# A nanobody against an EVE domain-containing protein

The target is an EVE domain-containing protein from unclassified Candidatus Bathyarchaeota.

Target sequence: MKEGEFSPMGYILRISRDEWVKQVFDLKKYYVGVRRRWEPGLTIFFARKAEKGDSFLGFGLIENVQGLEELSEEERSECEKWGWKHALNFKNVLKFEPPLPIKETLIKEVGLRGSRLHGYRLTSEQVRSILSKAEKMCNFV

Starting nanobody, numbered sequentially along the chain: QVQLVESGGGLVQAGGSLRLSCAASGSISDANLVGWYRQAPGKQRELVAAIFIGEVIIYADSVKGRFTLSRDNAKNTVYLQMNSLKPEDTAVYYCNVDRGRDYWGQGTQVTVSS

A model of the two together, with the target as the first chain:
């Protein structure tokens, strides 16, 4: 079977600015520059350095994906500024409160940190494990 | 194609209970997500409760402890037991099944009066 037919069930995407945190959790939108097979149904965990170390802020499920030609002129200009190629629109986003330290999850065993986790592919078992840990340690808000 | 038929909505007083049902025309046991969303007027649709990847049940904080999600795989049916209902629970409730393709029910109105 092709690797693409065992497509990842999710990805880690980093957020580096406060305004983009609000864009994700208030507007359910993330602009992405890394090349992946973005498609509906994928789970995205949003990562950022937080008070207790590098952490997942929450997650979302992709509802649809817009290319640059499908964006408003204002959105496209902003995407060109930051090198983004797609907009990910989520049918839901939920915050982890408190944020879930990545070191509390199986992702610590990957040995990647910071920007190296951006666009990291997740299997269904990894997605399940992160969500299970969040359910035990966090409230979903 | 999976067809979803919701039932159990209605008008209820605050503090009351309702049980929503969603019957699917196909298997839900291996879906990526099976659950409920809701949308109040003028607001975005939000996740209420769902079973992710067949095993992990997630509740939005606003309903945790009051709502219970369950399923009957033999009947391809998912249920949402809603207890201690509040006026802010008033919304259209949608069943959702995600099997790589996203399937939605027509929605069932839940109205909680004070």
């Amino acid at each position: 079977m092709k690797e693409g037919e065992f497509s990842p069930m999710g990805y880690i995407l980093r957020i580096s600015r406060d305004e983009w945190v609000k864009q994700v959790f208030d507007l359910k939108k993330y602009y992405v520059g890394v090349r992946r097979r973005w498609e509906p149904g994928l789970t995205i965990f949003f990562a950022r350095k937080a008070e207790k170390g590098d952490s997942f802020l929450g997650f979302g499920l992709i509802e649809n994906v817009q290319g640059l030609e499908e964006l408003s002129e204002e959105e496209r200009s902003e995407c060109e500024k930051w090198g983004w190629k797609h907009a990910l629109n989520f049918k839901n986003v939920l915050k982890f409160e408190p944020p879930l330290p990545i070191k509390e999850t199986l992702i610590k065993e990957v040995g990647l940190r910071g920007s190296r986790l951006h666009g990291y592919r997740l299997t269904s078992e990894q997605v399940r494990s992160i969500l299970s840990k969040a359910e035990k340690m966090c409230n979903f808000v | 194609q999976v067809q979803l038929v919701e039932s159990g909505g209605g008008l209820v007083q605050a503090g009351g209970s309702l049980r929503l049902s969603c019957a699917a025309s196909g298997s839900i046991s291996d879906a990526n997500l099976v659950g409920w969303y809701r949308q109040a007027p003028g607001k975005q649709r939000e996740l209420v409760a769902a079973i992710f990847i067949g095993e992990v049940i997630i509740y939005a904080d606003s309903v945790k402890g009051r709502f219970t999600l369950s399923r009957d795989n033999a009947k391809n049916t998912v249920y949402l037991q809603m207890n201690s209902l509040k006026p802010e629970d008033t919304a259209v409730y949608y069943c959702n099944v995600d099997r790589g393709r996203d399937y939605w029910g027509q929605g069932t109105q839940v109205t909680v009066s004070s």

All structures and outcomes here are computed, so each verdict rests on a prediction rather than an assay.

## The binder's loops and target Lys91

Round 1 changes the binder's valine 56 to tyrosine and aspartate 98 to glutamate. Val56, in CDR2, rests against Leu131 and Ser132 of a target helix, while Asp98, in CDR3, forms a salt bridge with target Lys91. The predicted verdict is strongly destabilizing for binding, so the starting design remains the baseline. No reliable pose emerges. The ring may be too bulky, or the longer acid may misplace its charge.

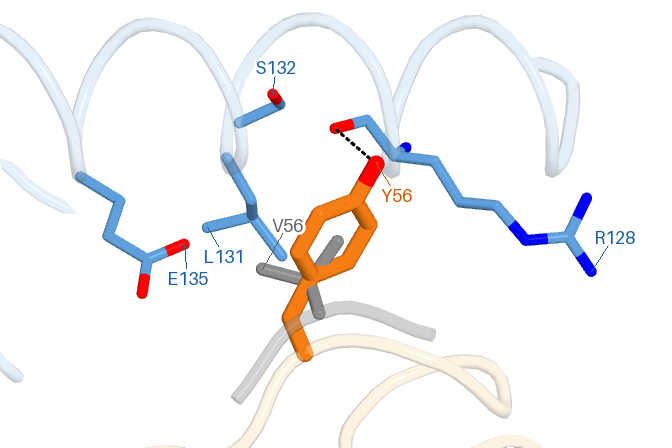
Valine 56 to tyrosine near target Arg128, Leu131, Ser132 and Glu135, with the old side chain gray, the new one orange and target residues blue. Dashes in these pictures mark polar contacts in a single prediction; the discussion ignores those that don't recur across predictions.

Round 2 changes asparagine 96 to tyrosine. This CDR3 asparagine hydrogen-bonds to Lys91, on a target strand. Predicted binding deteriorates sharply, and the mutation is dropped. The model cannot place the binder with confidence, plausibly because a large ring cannot stand in for a compact amide beside the lysine.

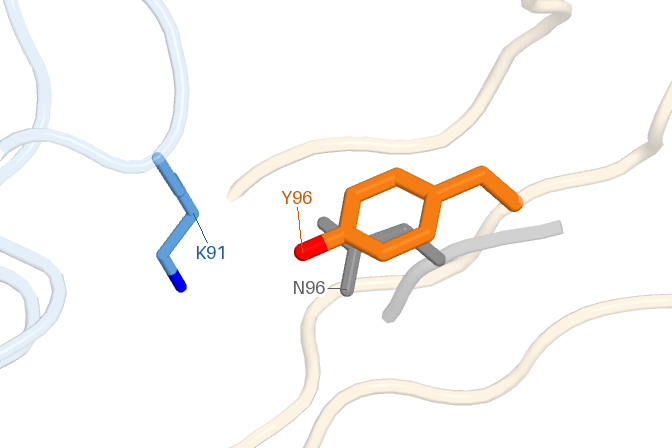
Asparagine 96 to tyrosine, shown with target Lys91.

Round 3 changes asparagine 32 to threonine and aspartate 102 to asparagine. Asn32, in CDR1, touches target Met9, and Asp102, in CDR3, makes a salt bridge with target Lys91. With both in place, the binder is predicted to outbind the baseline, and it becomes the new baseline.

Thr32 has no consistent partner, while Asn102 lies against the lysine and hydrogen-bonds to it. Elsewhere, binder Arg45 gains a salt bridge with target Glu63, and binder Phe52 trades target Phe59 for Thr43. A neutral amide may suffice because Asp98 already answers the lysine's charge, though neither mutation can be credited alone.

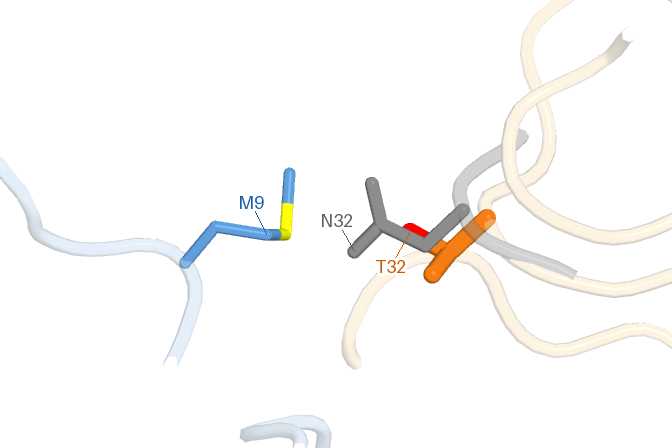
Asparagine 32 to threonine, shown with target Met9.

Round 4 changes aspartate 98 to asparagine and glycine 100 to serine, both in CDR3. Asp98 pairs with target Lys91, and Gly100 only grazes Pro40 in a target loop. The pair is predicted to be highly destabilizing for binding and is discarded. The pose becomes uncertain. Removing the remaining acid beside the lysine could be responsible, as could restricting a backbone that glycine leaves flexible.

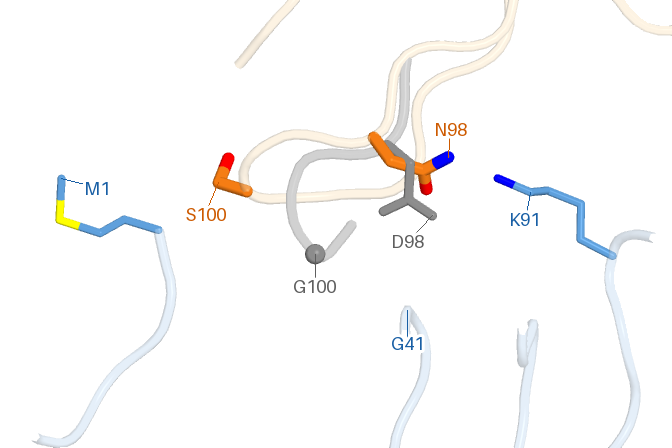
Aspartate 98 to asparagine and glycine 100 to serine, laid onto the baseline pose with target Met1, Gly41 and Lys91.

Round 5 changes leucine 33 to isoleucine and arginine 99 to lysine. Leu33, in CDR1, brushes target Leu61 and Lys91, whereas Arg99, in CDR3, has no steady partner. Modelled binding deteriorates, and the baseline stands. Ile33 sits more firmly against Leu61 and Lys99 still finds no partner, so the contacts do not explain the loss.

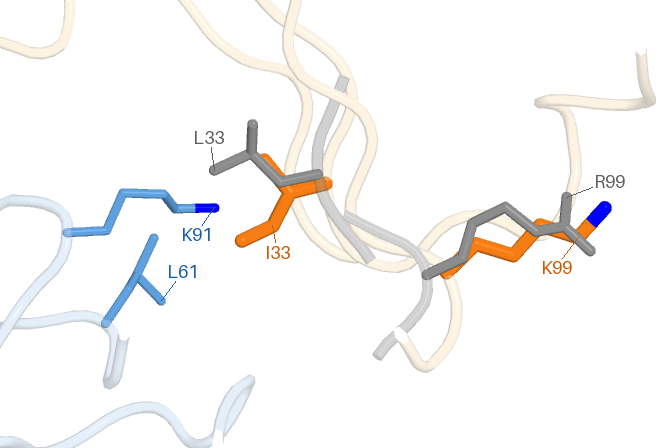
Leucine 33 to isoleucine and arginine 99 to lysine, shown with target Leu61 and Lys91.

## CDR2 and the target helix

Round 6 changes valine 56 to glycine and tyrosine 59 to arginine. Val56 contacts target Leu131, and Tyr59, also in CDR2, lightly touches target Phe140. With these mutations, the binder is expected to fall far short of the baseline, which is retained. There is no dependable pose. Glycine probably leaves the leucine uncovered, although the added positive charge may also matter.

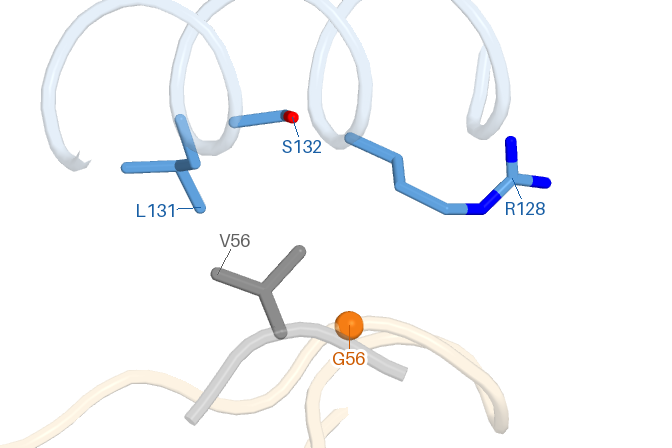
Valine 56 to glycine, shown with target Arg128, Leu131 and Ser132.

Round 7 changes glutamate 55 to phenylalanine. This CDR2 glutamate lies along Arg128 of the target helix and forms a salt bridge with it. The computed verdict is severely destabilizing for binding, and the mutation is not kept. Phe55 makes no lasting contact. Among other rearrangements, binder Arg45 loses target Glu63 and binder Ile58 loses target Leu131. The likely cause is that a neutral ring cannot replace the charge pairing with arginine.

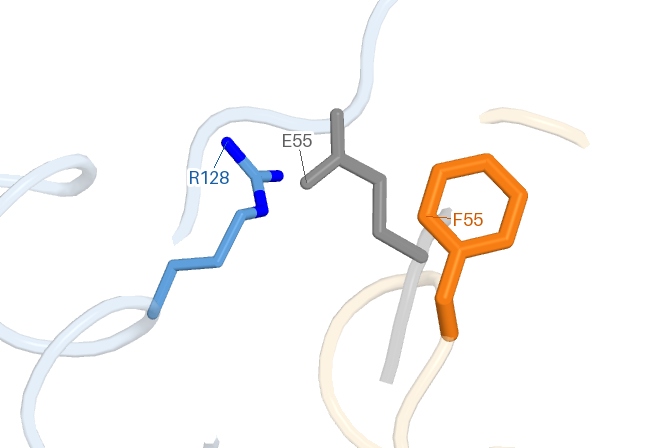
Glutamate 55 to phenylalanine, shown with target Arg128.

Round 8 changes leucine 33 to isoleucine and isoleucine 58 to phenylalanine. Leu33 skims target Leu61 and Lys91, while Ile58, in CDR2, nestles against a hydrophobic patch of target Phe59, Leu131 and Phe140. Predicted binding drops steeply, and both mutations are set aside.

Ile33 meets Leu61, and Phe58 touches target Leu94 and Phe140 but leaves Phe59 and Leu131. The pose shifts, and binder Glu55 loses its bridge to target Arg128. The larger ring may push CDR2 out of position, though isoleucine 33 could share the blame.

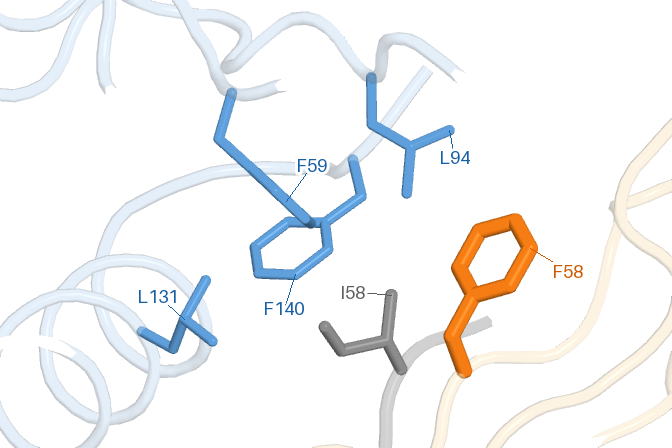
Isoleucine 58 to phenylalanine, shown with target Phe59, Leu94, Leu131 and Phe140.

Round 9 changes isoleucine 53 to leucine. This CDR2 residue leans on Val127 and Arg128 of the target helix. With leucine in place, the binder is predicted to outperform the baseline, and the mutation is carried forward. Leu53 keeps the same partners, so no new contact explains the gain. Moving the branch point away from the backbone may simply fit this surface better.

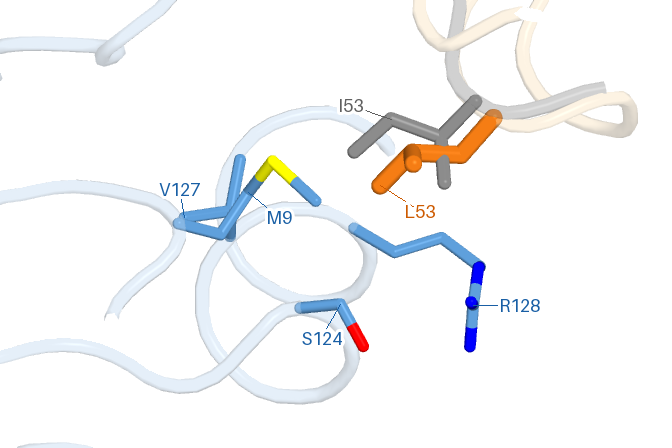
Isoleucine 53 to leucine, shown with target Met9, Ser124, Val127 and Arg128.

Round 10 changes isoleucine 58 to glutamate and glycine 100 to glutamate. Ile58 covers target Phe59, Leu131 and Phe140, and Gly100 just reaches target Pro40. The prediction is strongly destabilizing for binding, leaving the baseline unchanged. No trustworthy pose is found. Burying a charge among hydrophobic side chains is usually costly, but losing the glycine may contribute too.

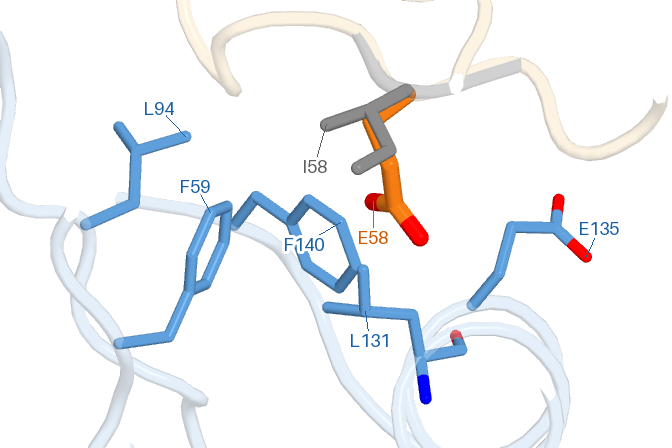
Isoleucine 58 to glutamate, laid onto the baseline pose with target Phe59, Leu94, Leu131, Glu135 and Phe140.

## The target's strands and charged side chains

Round 11 changes leucine 33 to glutamate and tyrosine 59 to threonine. Leu33 makes only slight contact with target Leu61, as Tyr59 does with target Phe140. Predicted binding improves, and this variant becomes the baseline.

Glu33 rests against Leu61 and forms a salt bridge with target Lys91, while Thr59 remains at the edge of Phe140. Binder Leu47 now meets target Leu94 and binder Phe52 regains target Phe59, though binder Tyr37 loses its hydrogen bond to target Asn92. Glutamate plausibly suits the site because its carbon chain can touch the leucine while its charge reaches the lysine. Its effect is not separated from the threonine's.

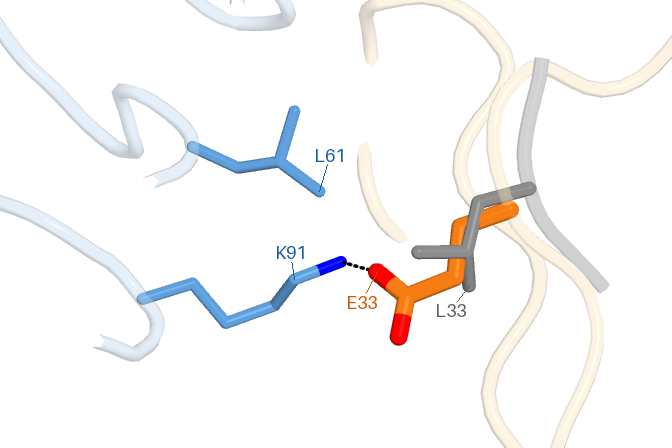
Leucine 33 to glutamate, shown with target Leu61 and Lys91.

Round 12 changes glutamate 55 to phenylalanine on this new baseline, where Glu55 still pairs with target Arg128. With the ring in place, the binder is modelled to underperform the baseline by a wide margin, and the mutation is dropped. This time Phe55 does touch target Arg128 and Ser132, while binder Arg45 loses its backbone hydrogen bond to target Lys28. As in round 7, the salt bridge is gone, and contact alone seems unable to compensate.

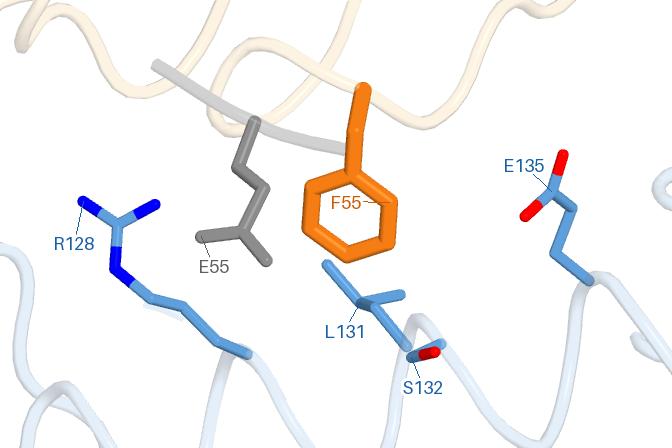
Glutamate 55 to phenylalanine, shown with target Arg128, Leu131, Ser132 and Glu135.

## The surface around target Leu131

Round 13 changes valine 56 to alanine. Val56 sits against target Leu131 and Ser132. The mutation is predicted to destabilize binding greatly and is not adopted. The binder has no well-defined placement, which suggests that a lone methyl group is too small to fill the space against the helix.

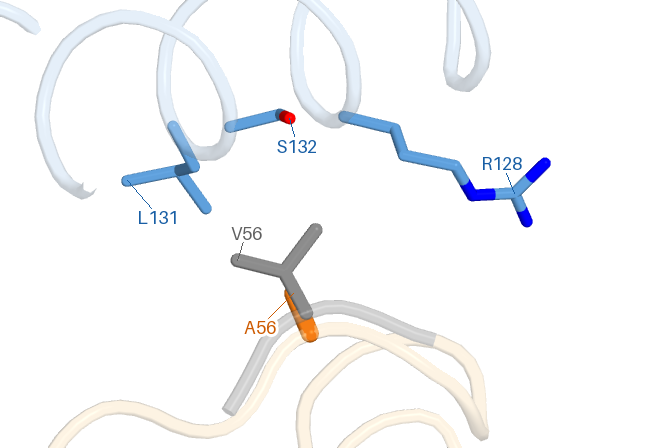
Valine 56 to alanine, shown with target Arg128, Leu131 and Ser132.

Round 14 changes valine 56 to glycine, this time alone, removing the side chain that meets target Leu131 and Ser132. Computed binding deteriorates drastically, so valine stays. Again the pose is unresolved. Glycine is thus sufficient for a loss like that of round 6, probably through missing hydrophobic contact and a looser backbone.

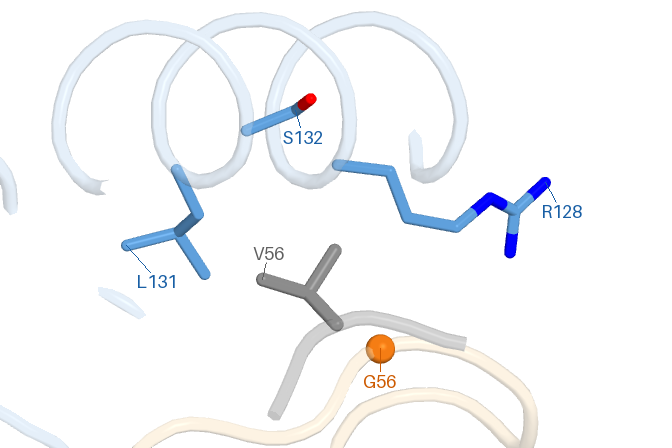
Valine 56 to glycine, shown with target Arg128, Leu131 and Ser132.

Round 15 changes phenylalanine 52 to tyrosine and glutamate 55 to phenylalanine. Phe52, in CDR2, spans target Phe59, Leu61 and Leu131, and Glu55 bridges to target Arg128. With both mutations, the binder is expected to trail the baseline badly, and neither is kept.

Tyr52 retains its partners and adds a hydrogen bond to target Thr43. Phe55 touches target Arg128 and Ser132, but binder Val56 loses its hold on the helix. Since phenylalanine 55 alone already brings a large predicted loss, this round says little about the tyrosine.

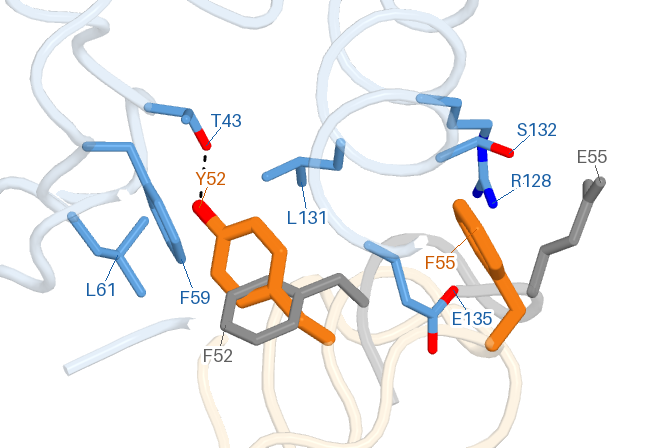
Phenylalanine 52 to tyrosine and glutamate 55 to phenylalanine, shown with target Thr43, Phe59, Leu61, Arg128, Leu131, Ser132 and Glu135.

Round 16 changes isoleucine 58 to glutamate and aspartate 98 to threonine. Ile58 contacts target Phe59, Leu131 and Phe140, and Asp98 pairs with target Lys91. The modelled verdict is heavily destabilizing for binding, and the baseline holds. No convincing pose results. Either the charge in the hydrophobic patch or the lost salt bridge could account for this.

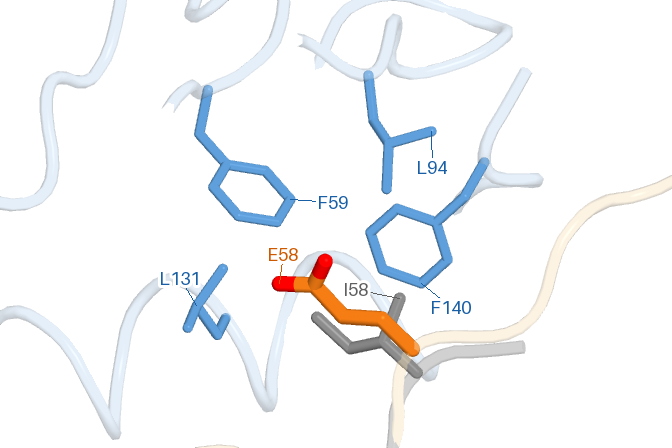
Isoleucine 58 to glutamate, laid onto the baseline pose with target Phe59, Leu94, Leu131 and Phe140.

Round 17 changes glutamate 55 to proline and isoleucine 58 to aspartate. Glu55 engages target Arg128, while Ile58 lies against target Phe59, Leu131 and Phe140. Predicted binding deteriorates greatly, and the variant is discarded. The model settles on no clear arrangement. Proline removes the charge and constrains the loop, and aspartate brings an acid to a nonpolar surface, so both are plausible causes.

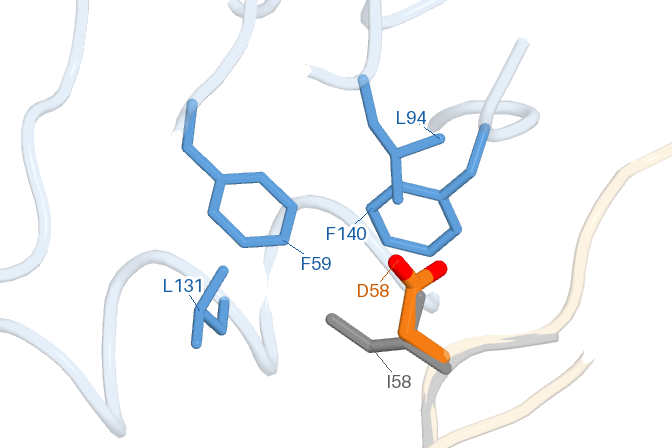
Isoleucine 58 to aspartate, laid onto the baseline pose with target Phe59, Leu94, Leu131 and Phe140.

## The interface as a whole

The best design comes from round 11 and carries Thr32, Glu33, Leu53, Thr59 and Asn102. It is predicted to bind far better than the starting nanobody, with a confidently modelled interface.

Final sequence: QVQLVESGGGLVQAGGSLRLSCAASGSISDATEVGWYRQAPGKQRELVAAIFLGEVIITADSVKGRFTLSRDNAKNTVYLQMNSLKPEDTAVYYCNVDRGRNYWGQGTQVTVSS

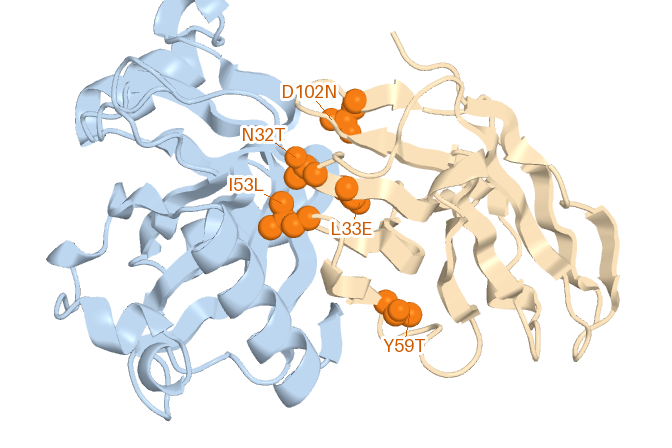
The final complex, with the target pale blue, the binder pale orange and side chains that differ from the start as orange spheres.

Around target Lys91, the predictions favor acids at binder positions 33 and 98 and compact amides at 96 and 102. Position 33 stands out as a marginal contact that becomes a salt bridge. The evidence for positions 33, 98 and 102, however, comes only from paired mutations.

Along the target helix, they favor leucine at binder position 53, glutamate at 55 to pair with target Arg128, and valine at 56 against target Leu131. The neighboring hydrophobic patch is served by binder Phe52 and Ile58. Framework residues Tyr37, Arg45, Leu47, Asp61 and Trp104 complete the binder's interface but remain untested.

The predictions argue against shrinking binder Val56 and against placing an aromatic ring at 55 or 96. Less directly, they discourage an acid or a ring at 58 and any replacement of Asp98. Overall, they favor preserving the charge pairs with target Lys91 and Arg128 while keeping closely fitting hydrophobic side chains around target Leu131.